# A helical minibinder against muconolactone Delta-isomerase

The target was muconolactone Delta-isomerase, with this sequence: MLFHVRMDVHIPLDMPADKANEIKAVEKAYSQDLQRQGKWRHIWRITGQYSNISIFDVESNEELHNILQGLPLYPYMNIEVMALNRHPSSVRDDDS

The starting binder was a minibinder of 88 residues: SNNINNNILEAVYAFARELDSEPYPEQEKSLEYVIDIFEDRYKMLKRQIKEAKDKKERRRLEDNAEMVGDAIDELEKRLKKVREKLKQ

Co-folded model of the target and the binder:
Amino acid sequence: MLFHVRMDVHIPLDMPADKANEIKAVEKAYSQDLQRQGKWRHIWRITGQYSNISIFDVESNEELHNILQGLPLYPYMNIEVMALNRHPSSVRDDDS
Amino acid sequence: SNNINNNILEAVYAFARELDSEPYPEQEKSLEYVIDIFEDRYKMLKRQIKEAKDKKERRRLEDNAEMVGDAIDELEKRLKKVREKLKQ
């Protein structure tokens, strides 16, 4: 099942920079592991913002919810989810 | 559904492998920071569990809290070993 996910990240300004860098390192490891599994299919920087657009390929909305709640930076995120289907006009195999 | 993988714990193992190449004082500092963040996350989950009105949502929160707790336990075991090395 494909999901479009927008994540807007707002790390508190009063968090020490070196502490923020450590949690970002754990977040990176979390994301990269899921990408290697094929579950986190795409991730793009939203230009000019500390935000991403991502495509997930998971078994269910429950699996996606558990992945998102497991993000180290989850408490600092606003997350928007849209479930996707292949469009009948699509020509690319990876649009499924 | 199948067993929920503890993706947080897997991320902790990957983080710890990167950390192994650092001097012990830096390892201690990094572990303390990550533990503090996950402890704050765990406290937040406990509050959400108390406030949850839906049984299915409460169970998801409990499962998440267990996964975070396992990650903290692993980080604390590693921190204990690093602190022991710093005393030598």
């Amino acid at each position: 099942m494909l999901f479009h996910v927008r994540m807007d990240v707002h790390i508190p300004l009063d968090m020490p920079a070196d502490k923020a860098n450590e949690i970002k390192a754990v977040e990176k490891a979390y994301s990269q592991d899921l990408q290697r599994q094929g579950k986190w299919r795409h991730i793009w920087r939203i230009t000019g913002q500390y935000s991403n657009i991502s495509i997930f390929d998971v078994e269910s909305n429950e699996e996606l919810h558990n992945i998102l709640q497991g993000l180290p930076l989850y408490p600092y995120m606003n997350i928007e989810v849209m479930a996707l289907n292949r469009h009948p006009s699509s020509v690319r195999d990876d649009d499924s | 559904s199948n067993n929920i993988n503890n993706n947080i714990l897997e991320a902790v193992y990957a983080f710890a492998r990167e950390l192994d190449s650092e001097p012990y004082p830096e390892q201690e500092k990094s572990l303390e920071y990550v533990i503090d963040i996950f402890e704050d996350r765990y406290k937040m989950l406990k509050r959400q569990i108390k406030e949850a009105k839906d049984k299915k949502e409460r169970r998801r929160l409990e499962d998440n809290a267990e996964m975070v707790g396992d990650a903290i336990d692993e980080l604390e075991k590693r921190l204990k070993k690093v602190r022991e090395k710093l005393k030598q």

Every structure and outcome here was predicted in silico from a model's assessment of the interface, and none was measured.

Let us begin with the site. On one side, a target helix ran from the charged Asp18, Lys19 and Glu22 into the more hydrophobic Ile23, Ala25, Val26, Ala29 and Tyr30. On the other, a helical stretch bearing His65, Gln69 and Gly70 led into a loop with Leu71, Pro72, Tyr74 and Pro75. The binder faced this surface with three helices.

Each step made one substitution in the parent sequence, meaning the best design up to that point, and was judged against it.

## Along the binder's second helix

The first step changed tyrosine 33 to arginine, and the variant underperformed in silico. The binder's Tyr33 had hydrogen-bonded to the target's Asp18 and rested against Asp18, Lys19 and Glu22. Arginine might seem a natural partner for those acidic residues, but the model could not place this variant with confidence, so there were no new contacts to interpret. Tyrosine stayed.

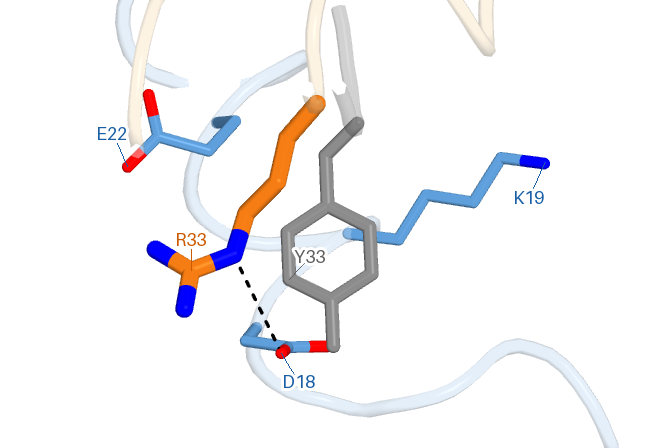
Tyrosine 33 to arginine, with the old side chain in gray, the new one in orange, and the target's Asp18, Lys19 and Glu22 in blue. The close-ups each come from a single predicted structure, whose polar contacts are dashed; the discussion ignores those that don't recur across predictions.

Farther along the helix, methionine 44 to tryptophan also underperformed the parent sequence. Met44 had leaned on the target's Pro75, whereas tryptophan lay against Tyr74. Elsewhere, the binder's Glu57 gained a hydrogen bond to the target's Gln69, and its Phe38 lost contact with the target's Pro72. The bulky ring may have shifted the fit along the loop at a cost that the new bond did not repay.

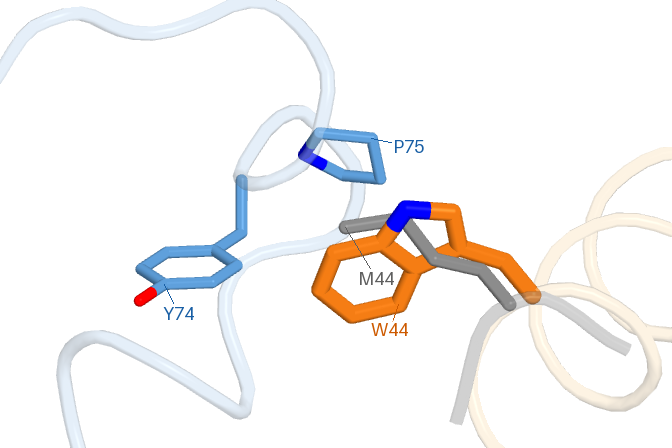
Methionine 44 to tryptophan, beside the target's Tyr74 and Pro75.

Next came arginine 41 to threonine, which underperformed by a wide margin. Arg41 had reached across to hydrogen-bond with the backbone of the target's Gln69 and Leu71, while lying against Tyr74 and Pro75. The threonine variant gave no reliable arrangement. Threonine is short and branched, and it probably could not span the distance to that backbone.

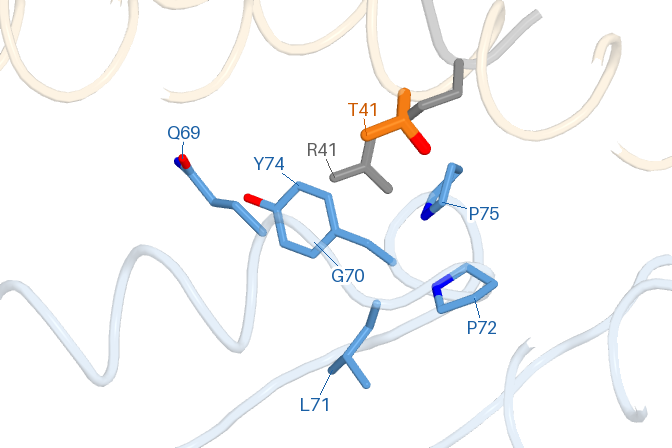
Arginine 41 to threonine, with the target's Gln69, Leu71, Tyr74 and Pro75 among the residues shown.

## The first two binder helices and the target surface opposite

On the binder's first helix, isoleucine 8 to glutamine underperformed heavily in silico. Ile8 had sat against the target's Gly70, and with glutamine the binder's placement became uncertain. Glycine has no side chain, so a neighbour can approach it closely. A polar amide in such a spot might have had to give up water without finding a hydrogen-bond partner.

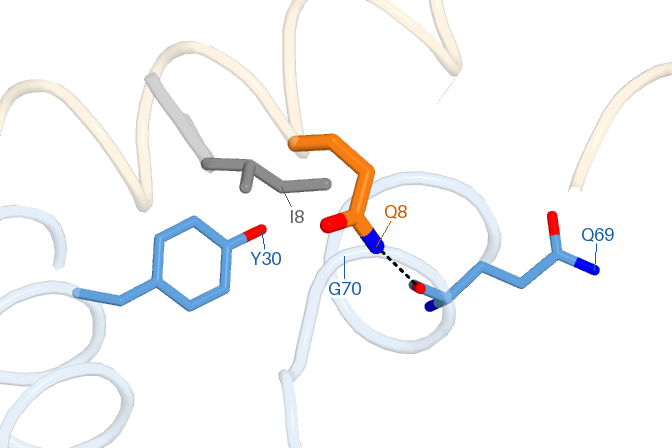
Isoleucine 8 to glutamine, near the target's Tyr30, Gln69 and Gly70.

Back on the second helix, changing serine 30 to methionine gave a design that underperformed. The small Ser30 had touched the target's Glu22 and hydrogen-bonded to it. Methionine is longer and has no hydroxyl, so either its size or the missing bond could have mattered. The model offered no dependable structure to tell these apart.

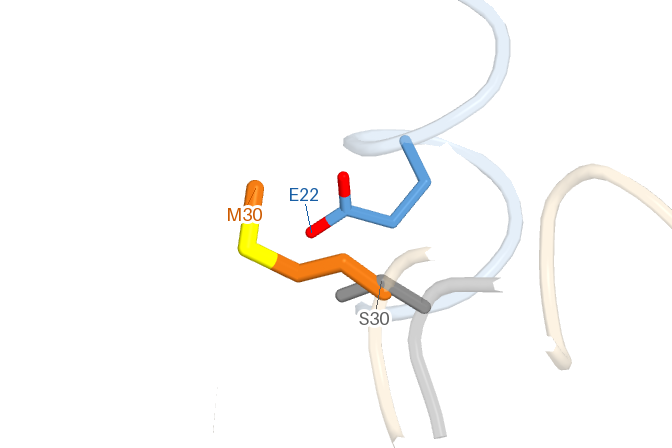
Serine 30 to methionine, next to the target's Glu22.

Glutamate 10 to asparagine, on the first helix, outperformed the parent sequence in silico. Both side chains only grazed the target's Asp33, so the contacts did not explain the gain. One possibility is that removing a negative charge near an aspartate eased some repulsion, which can act without direct contact. Asn10 was carried forward.

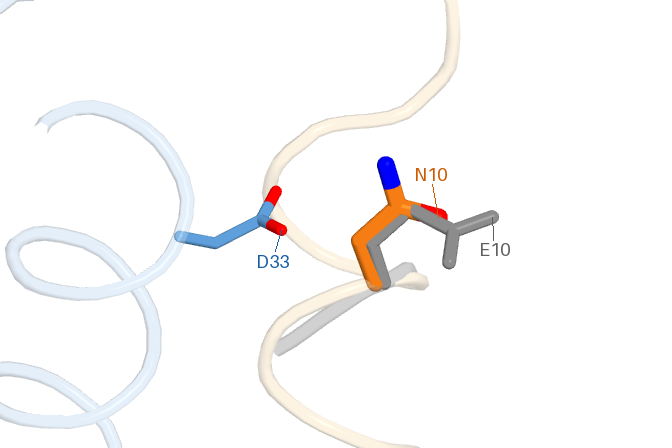
Glutamate 10 to asparagine, shown with the target's Asp33.

With Asn10 in place, tyrosine 33 to arginine came up again and underperformed by a large margin. This time there was a structure to read: Arg33 formed salt bridges with the target's Asp18 and Glu22, but gave up tyrosine's contact with Lys19. The binder's Asp40 gained a salt bridge to that lysine, and its Phe38 met the target's Val26. Meanwhile the binder's Lys29 lost its salt bridge to Asp18, and its Ser30 and Val34 no longer nestled against Glu22. The new charge pairs apparently did not make up for the fit around the aromatic ring.

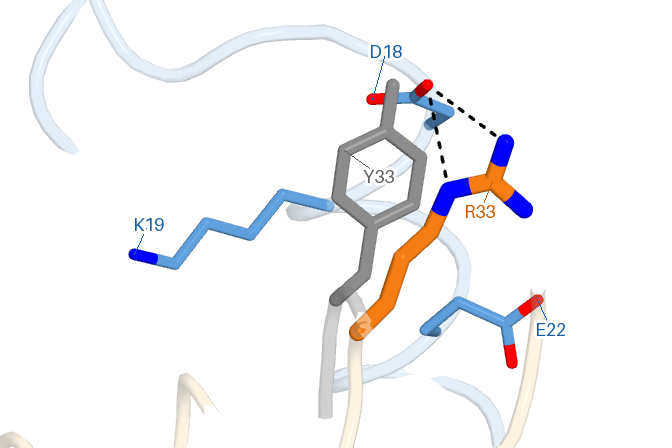
Tyrosine 33 to arginine, facing the target's Asp18, Lys19 and Glu22.

The following step, serine 30 to isoleucine, underperformed severely. Like methionine, isoleucine could not supply serine's hydrogen bond to the target's Glu22, and again no trustworthy complex emerged. Isoleucine branches close to the backbone, which may have made it especially hard to fit where the two helices met.

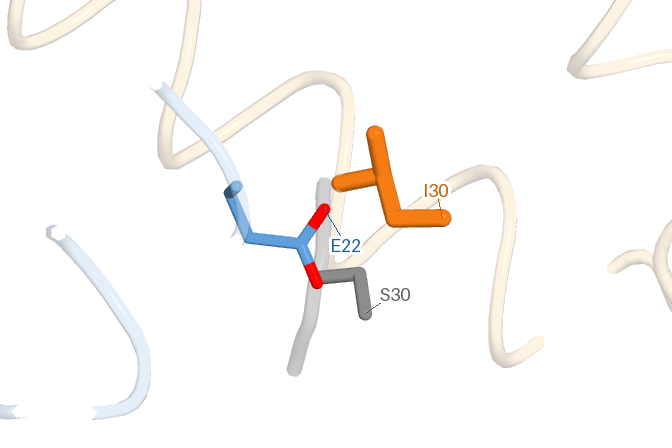
Serine 30 to isoleucine, alongside the target's Glu22.

## Charged residues on either flank of the site

On the binder's third helix, arginine 60 to glutamate outperformed the parent sequence. Arg60 had formed a salt bridge with the target's Glu62 and rested on His65, whereas Glu60 merely brushed His65. The contacts therefore did not account for the result. The binder was rich in lysine and arginine just before this position, so an acidic residue may have suited the helix itself, though that is conjecture. Glu60 joined Asn10 in the parent sequence.

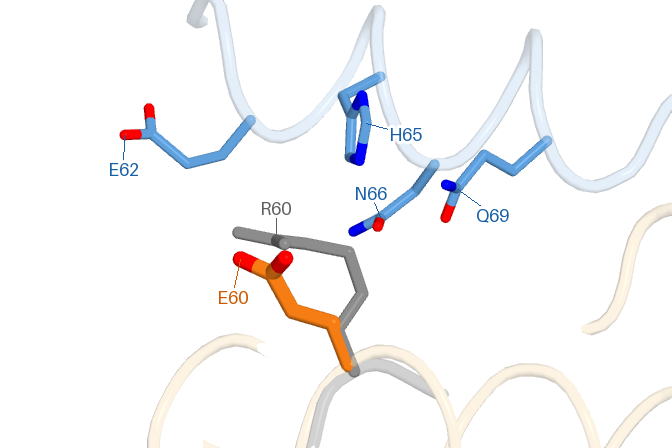
Arginine 60 to glutamate, with the target's Glu62, His65, Asn66 and Gln69.

In this new background, tyrosine 33 to arginine greatly underperformed in silico. Arginine again exchanged the hydrogen bond to the target's Asp18 and the contact with Lys19 for salt bridges to Asp18 and Glu22. The binder's Ile37, Phe38 and Asp40 picked up contacts, but its Lys29 lost the bridge to Asp18 and its Ser30 lost packing against Glu22. Even Ala11, on the first helix, came away from the target's Ala29, suggesting that the disturbance spread well beyond the substituted residue.

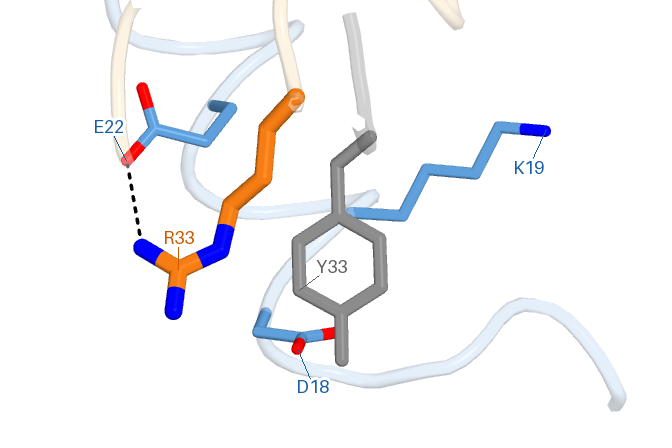
Tyrosine 33 to arginine, set against the target's Asp18, Lys19 and Glu22.

One helical turn away, aspartate 36 to asparagine underperformed. Asp36 had made a salt bridge with the target's Lys19, and Asn36 stayed against the same lysine with a hydrogen bond instead. Because the two side chains are nearly the same shape, this was a fairly clean comparison, and it suggested that the negative charge itself was useful here. Aspartate was retained.

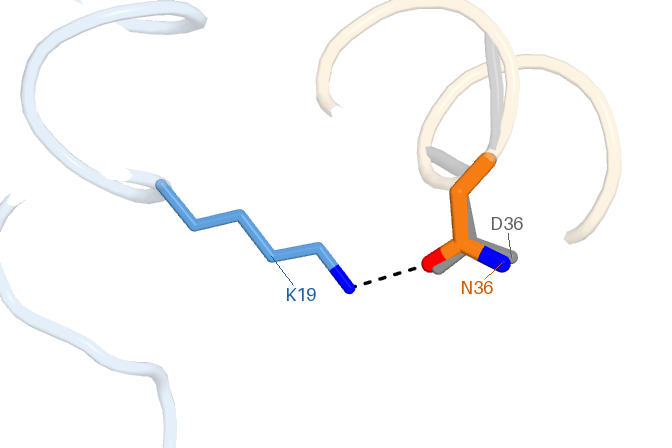
Aspartate 36 to asparagine, beside the target's Lys19.

## The target's loop and neighbouring hydrophobic patch

Isoleucine 8 to leucine, on the first helix, outperformed the parent sequence in silico. Where Ile8 had touched the target's Gly70, Leu8 settled against Tyr30 and Pro72, spanning the two sides of the site. On the binder's third helix, Asn64 gained a hydrogen bond to the target's Gln69, and Met67 came into contact with Gly70.

Leucine and isoleucine have the same atoms and differ in where they branch. Taken with the glutamine result, this suggested that position 8 called for a hydrophobic side chain, and that its shape determined which surfaces it could reach. Leu8 was kept, along with Asn10 and Glu60.

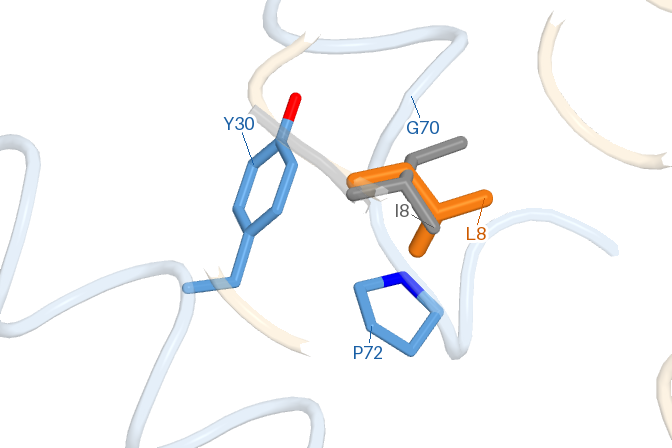
Isoleucine 8 to leucine, among the target's Tyr30, Gly70 and Pro72.

The next design, arginine 41 to glutamate, underperformed badly. The hydrogen bonds from Arg41 to the backbone of the target's Gln69 and Leu71 disappeared, and its packing on Pro75 gave way to glancing contact with Pro72 and Pro75. Backbone carbonyls need a hydrogen-bond donor, which a charged glutamate cannot provide. Both threonine and glutamate thus pointed to a need for arginine's combination of reach and donor groups.

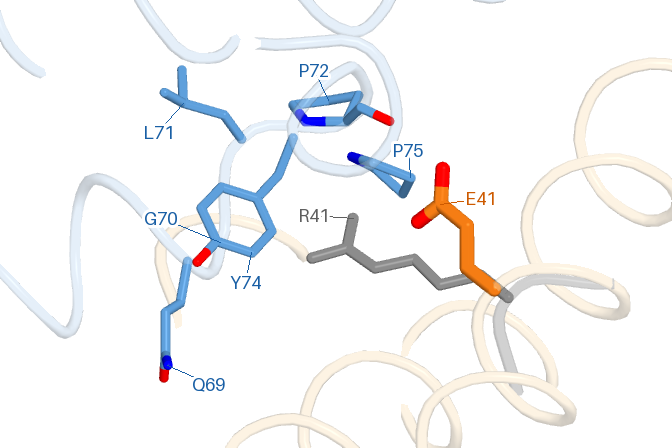
Arginine 41 to glutamate, with target residues including Gln69, Leu71, Pro72 and Pro75.

Phenylalanine 15 to glutamate likewise underperformed by a long way. From the first helix, Phe15 had covered the target's Ala25 and Val26, and without it the model found no convincing way to seat the binder. Those nonpolar side chains offer nothing to a carboxylate, so the likely cost was the exchange of hydrophobic packing for an unpartnered charge.

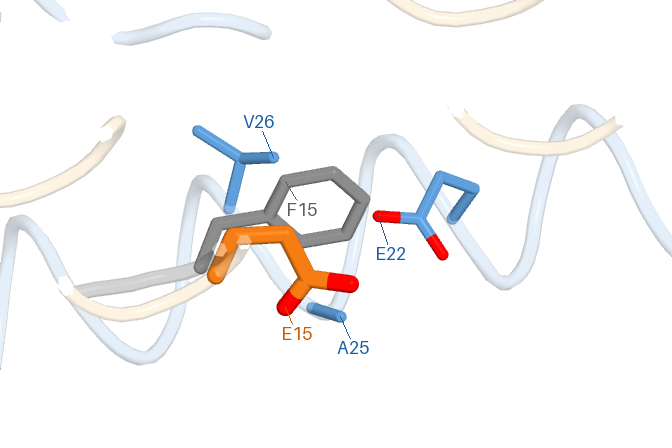
Phenylalanine 15 to glutamate, near the target's Glu22, Ala25 and Val26.

## Around the target's Glu22 and His65

On the second helix, tyrosine 33 to glutamate strongly underperformed in silico. Glu33 still lay against the target's Asp18, Lys19 and Glu22, but it lacked tyrosine's hydrogen bond and brought a negative charge close to Asp18 and Glu22. The binder's Ile37 also lost touch with the target's Met15. Repulsion probably added to the cost of removing the ring.

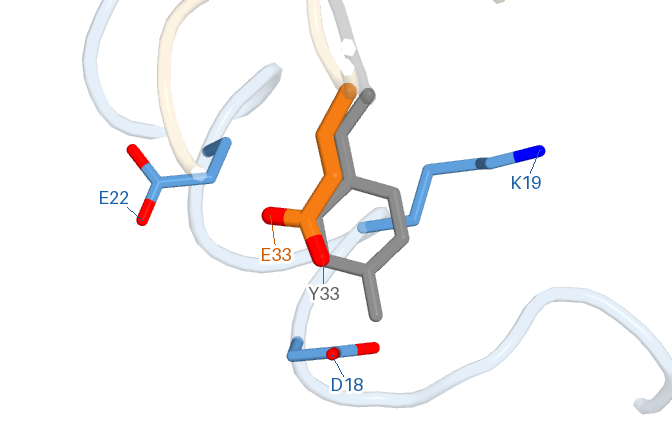
Tyrosine 33 to glutamate, opposite the target's Asp18, Lys19 and Glu22.

Tyrosine 33 to arginine then returned, now in the presence of Leu8, and it too underperformed by a wide margin. Arg33 kept contact with the target's Asp18, Lys19 and Glu22 and formed salt bridges to the acidic ones. However, the binder lost the salt bridge from its Lys29 to Asp18, the packing of its Ile37 on Met15, and the hydrogen bond from its Asn64 to Gln69. Since neither charge had served at position 33, the simplest inference was that this mixed patch suited a neutral ring with a hydroxyl.

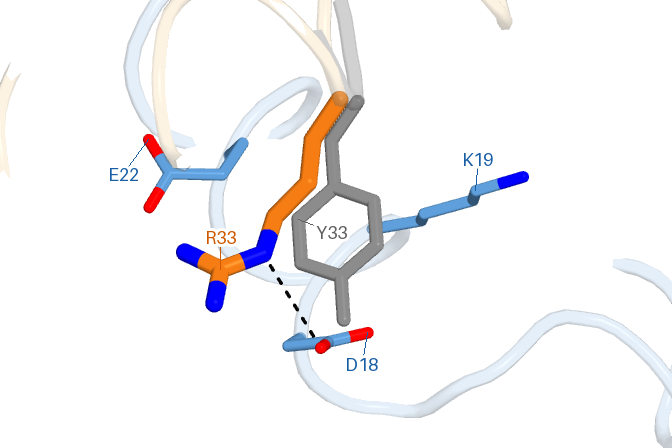
Tyrosine 33 to arginine, shown with the target's Asp18, Lys19 and Glu22.

Next door, valine 34 to tyrosine underperformed sharply. Val34 had fitted against the target's Glu22 and Val26, while the tyrosine variant could not be positioned reliably. A large ring probably had too little room in a space that a compact valine had filled.

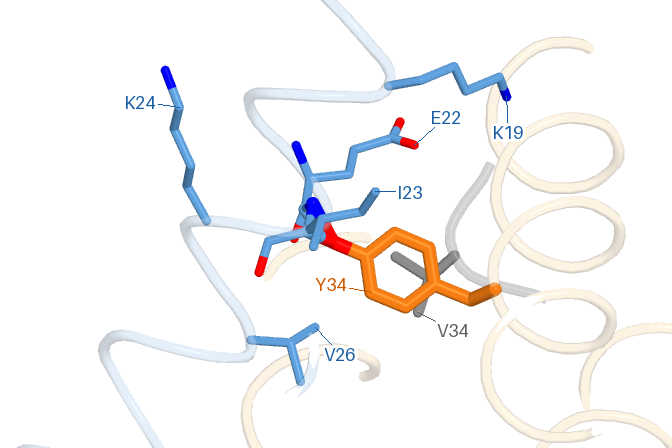
Valine 34 to tyrosine, with target residues including Glu22, Ile23 and Val26.

On the third helix, glutamate 60 to aspartate performed about level with the parent sequence. By this stage Glu60 was hydrogen-bonded to the target's His65. The shorter Asp60 kept that bond and added one to Gln69, with no clear predicted benefit. Either acidic side chain seemed acceptable, and Glu60 remained.

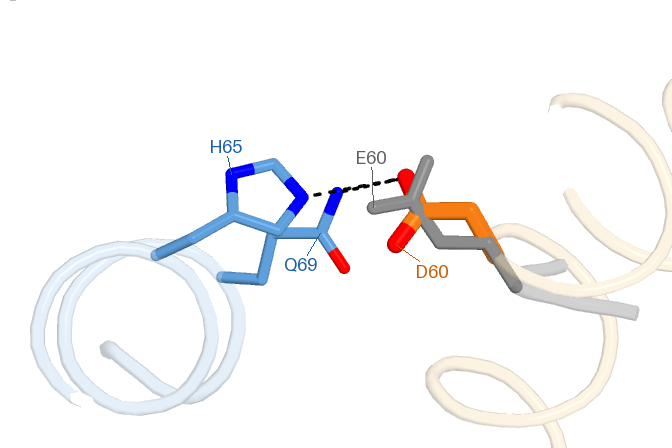
Glutamate 60 to aspartate, beside the target's His65 and Gln69.

Changing serine 30 to arginine, on the second helix, produced a variant that underperformed in silico. Arg30 stayed against the target's Glu22 and replaced serine's hydrogen bond with a salt bridge, so the contacts alone gave no obvious reason. Methionine, isoleucine and arginine are all larger than serine, however, and their shared result suggested that a small polar residue fitted best.

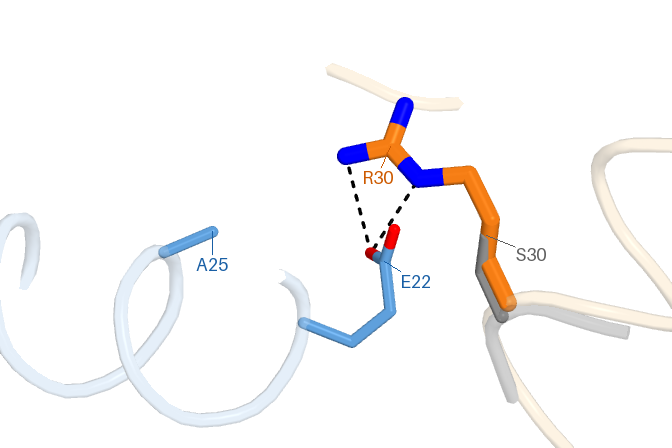
Serine 30 to arginine, near the target's Glu22 and Ala25.

## The interface as a whole

The best design carried three substitutions: isoleucine 8 to leucine, glutamate 10 to asparagine and arginine 60 to glutamate. It far outperformed the starting binder in silico, and its interface was predicted with confidence.

Its sequence was: SNNINNNLLNAVYAFARELDSEPYPEQEKSLEYVIDIFEDRYKMLKRQIKEAKDKKERRELEDNAEMVGDAIDELEKRLKKVREKLKQ

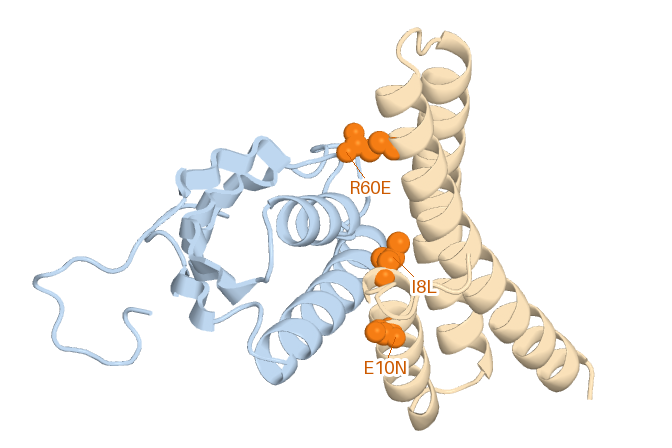
The whole final complex, with the target in pale blue, the binder in pale orange, and the side chains that differ from the start as orange spheres.

So what did this target want from a binder? On the first helix, the predictions favored hydrophobic side chains of a suitable shape, with Leu8 against the target's Tyr30 and Pro72, and Phe15 over its Ala25 and Val26. At the margins, they preferred neutral asparagine to glutamate at binder position 10, and an acidic residue to arginine at position 60, although the contacts explained neither preference well.

On the second helix, they favored a small Ser30 hydrogen-bonded to the target's Glu22, an aromatic Tyr33 across its Asp18, Lys19 and Glu22, a compact Val34 against its Val26, and a negative Asp36 paired with its Lys19. Toward the target's loop, they favored the long hydrogen-bond donor Arg41 reaching the backbone of Gln69 and Leu71.

The predictions weighed against extra bulk at binder positions 30, 34 and 44, a polar amide at 8, a negative charge at 15, loss of the charge at 36, and a short or acidic residue at 41. They also disfavored either charge in place of Tyr33, even when the replacement formed new salt bridges with the target.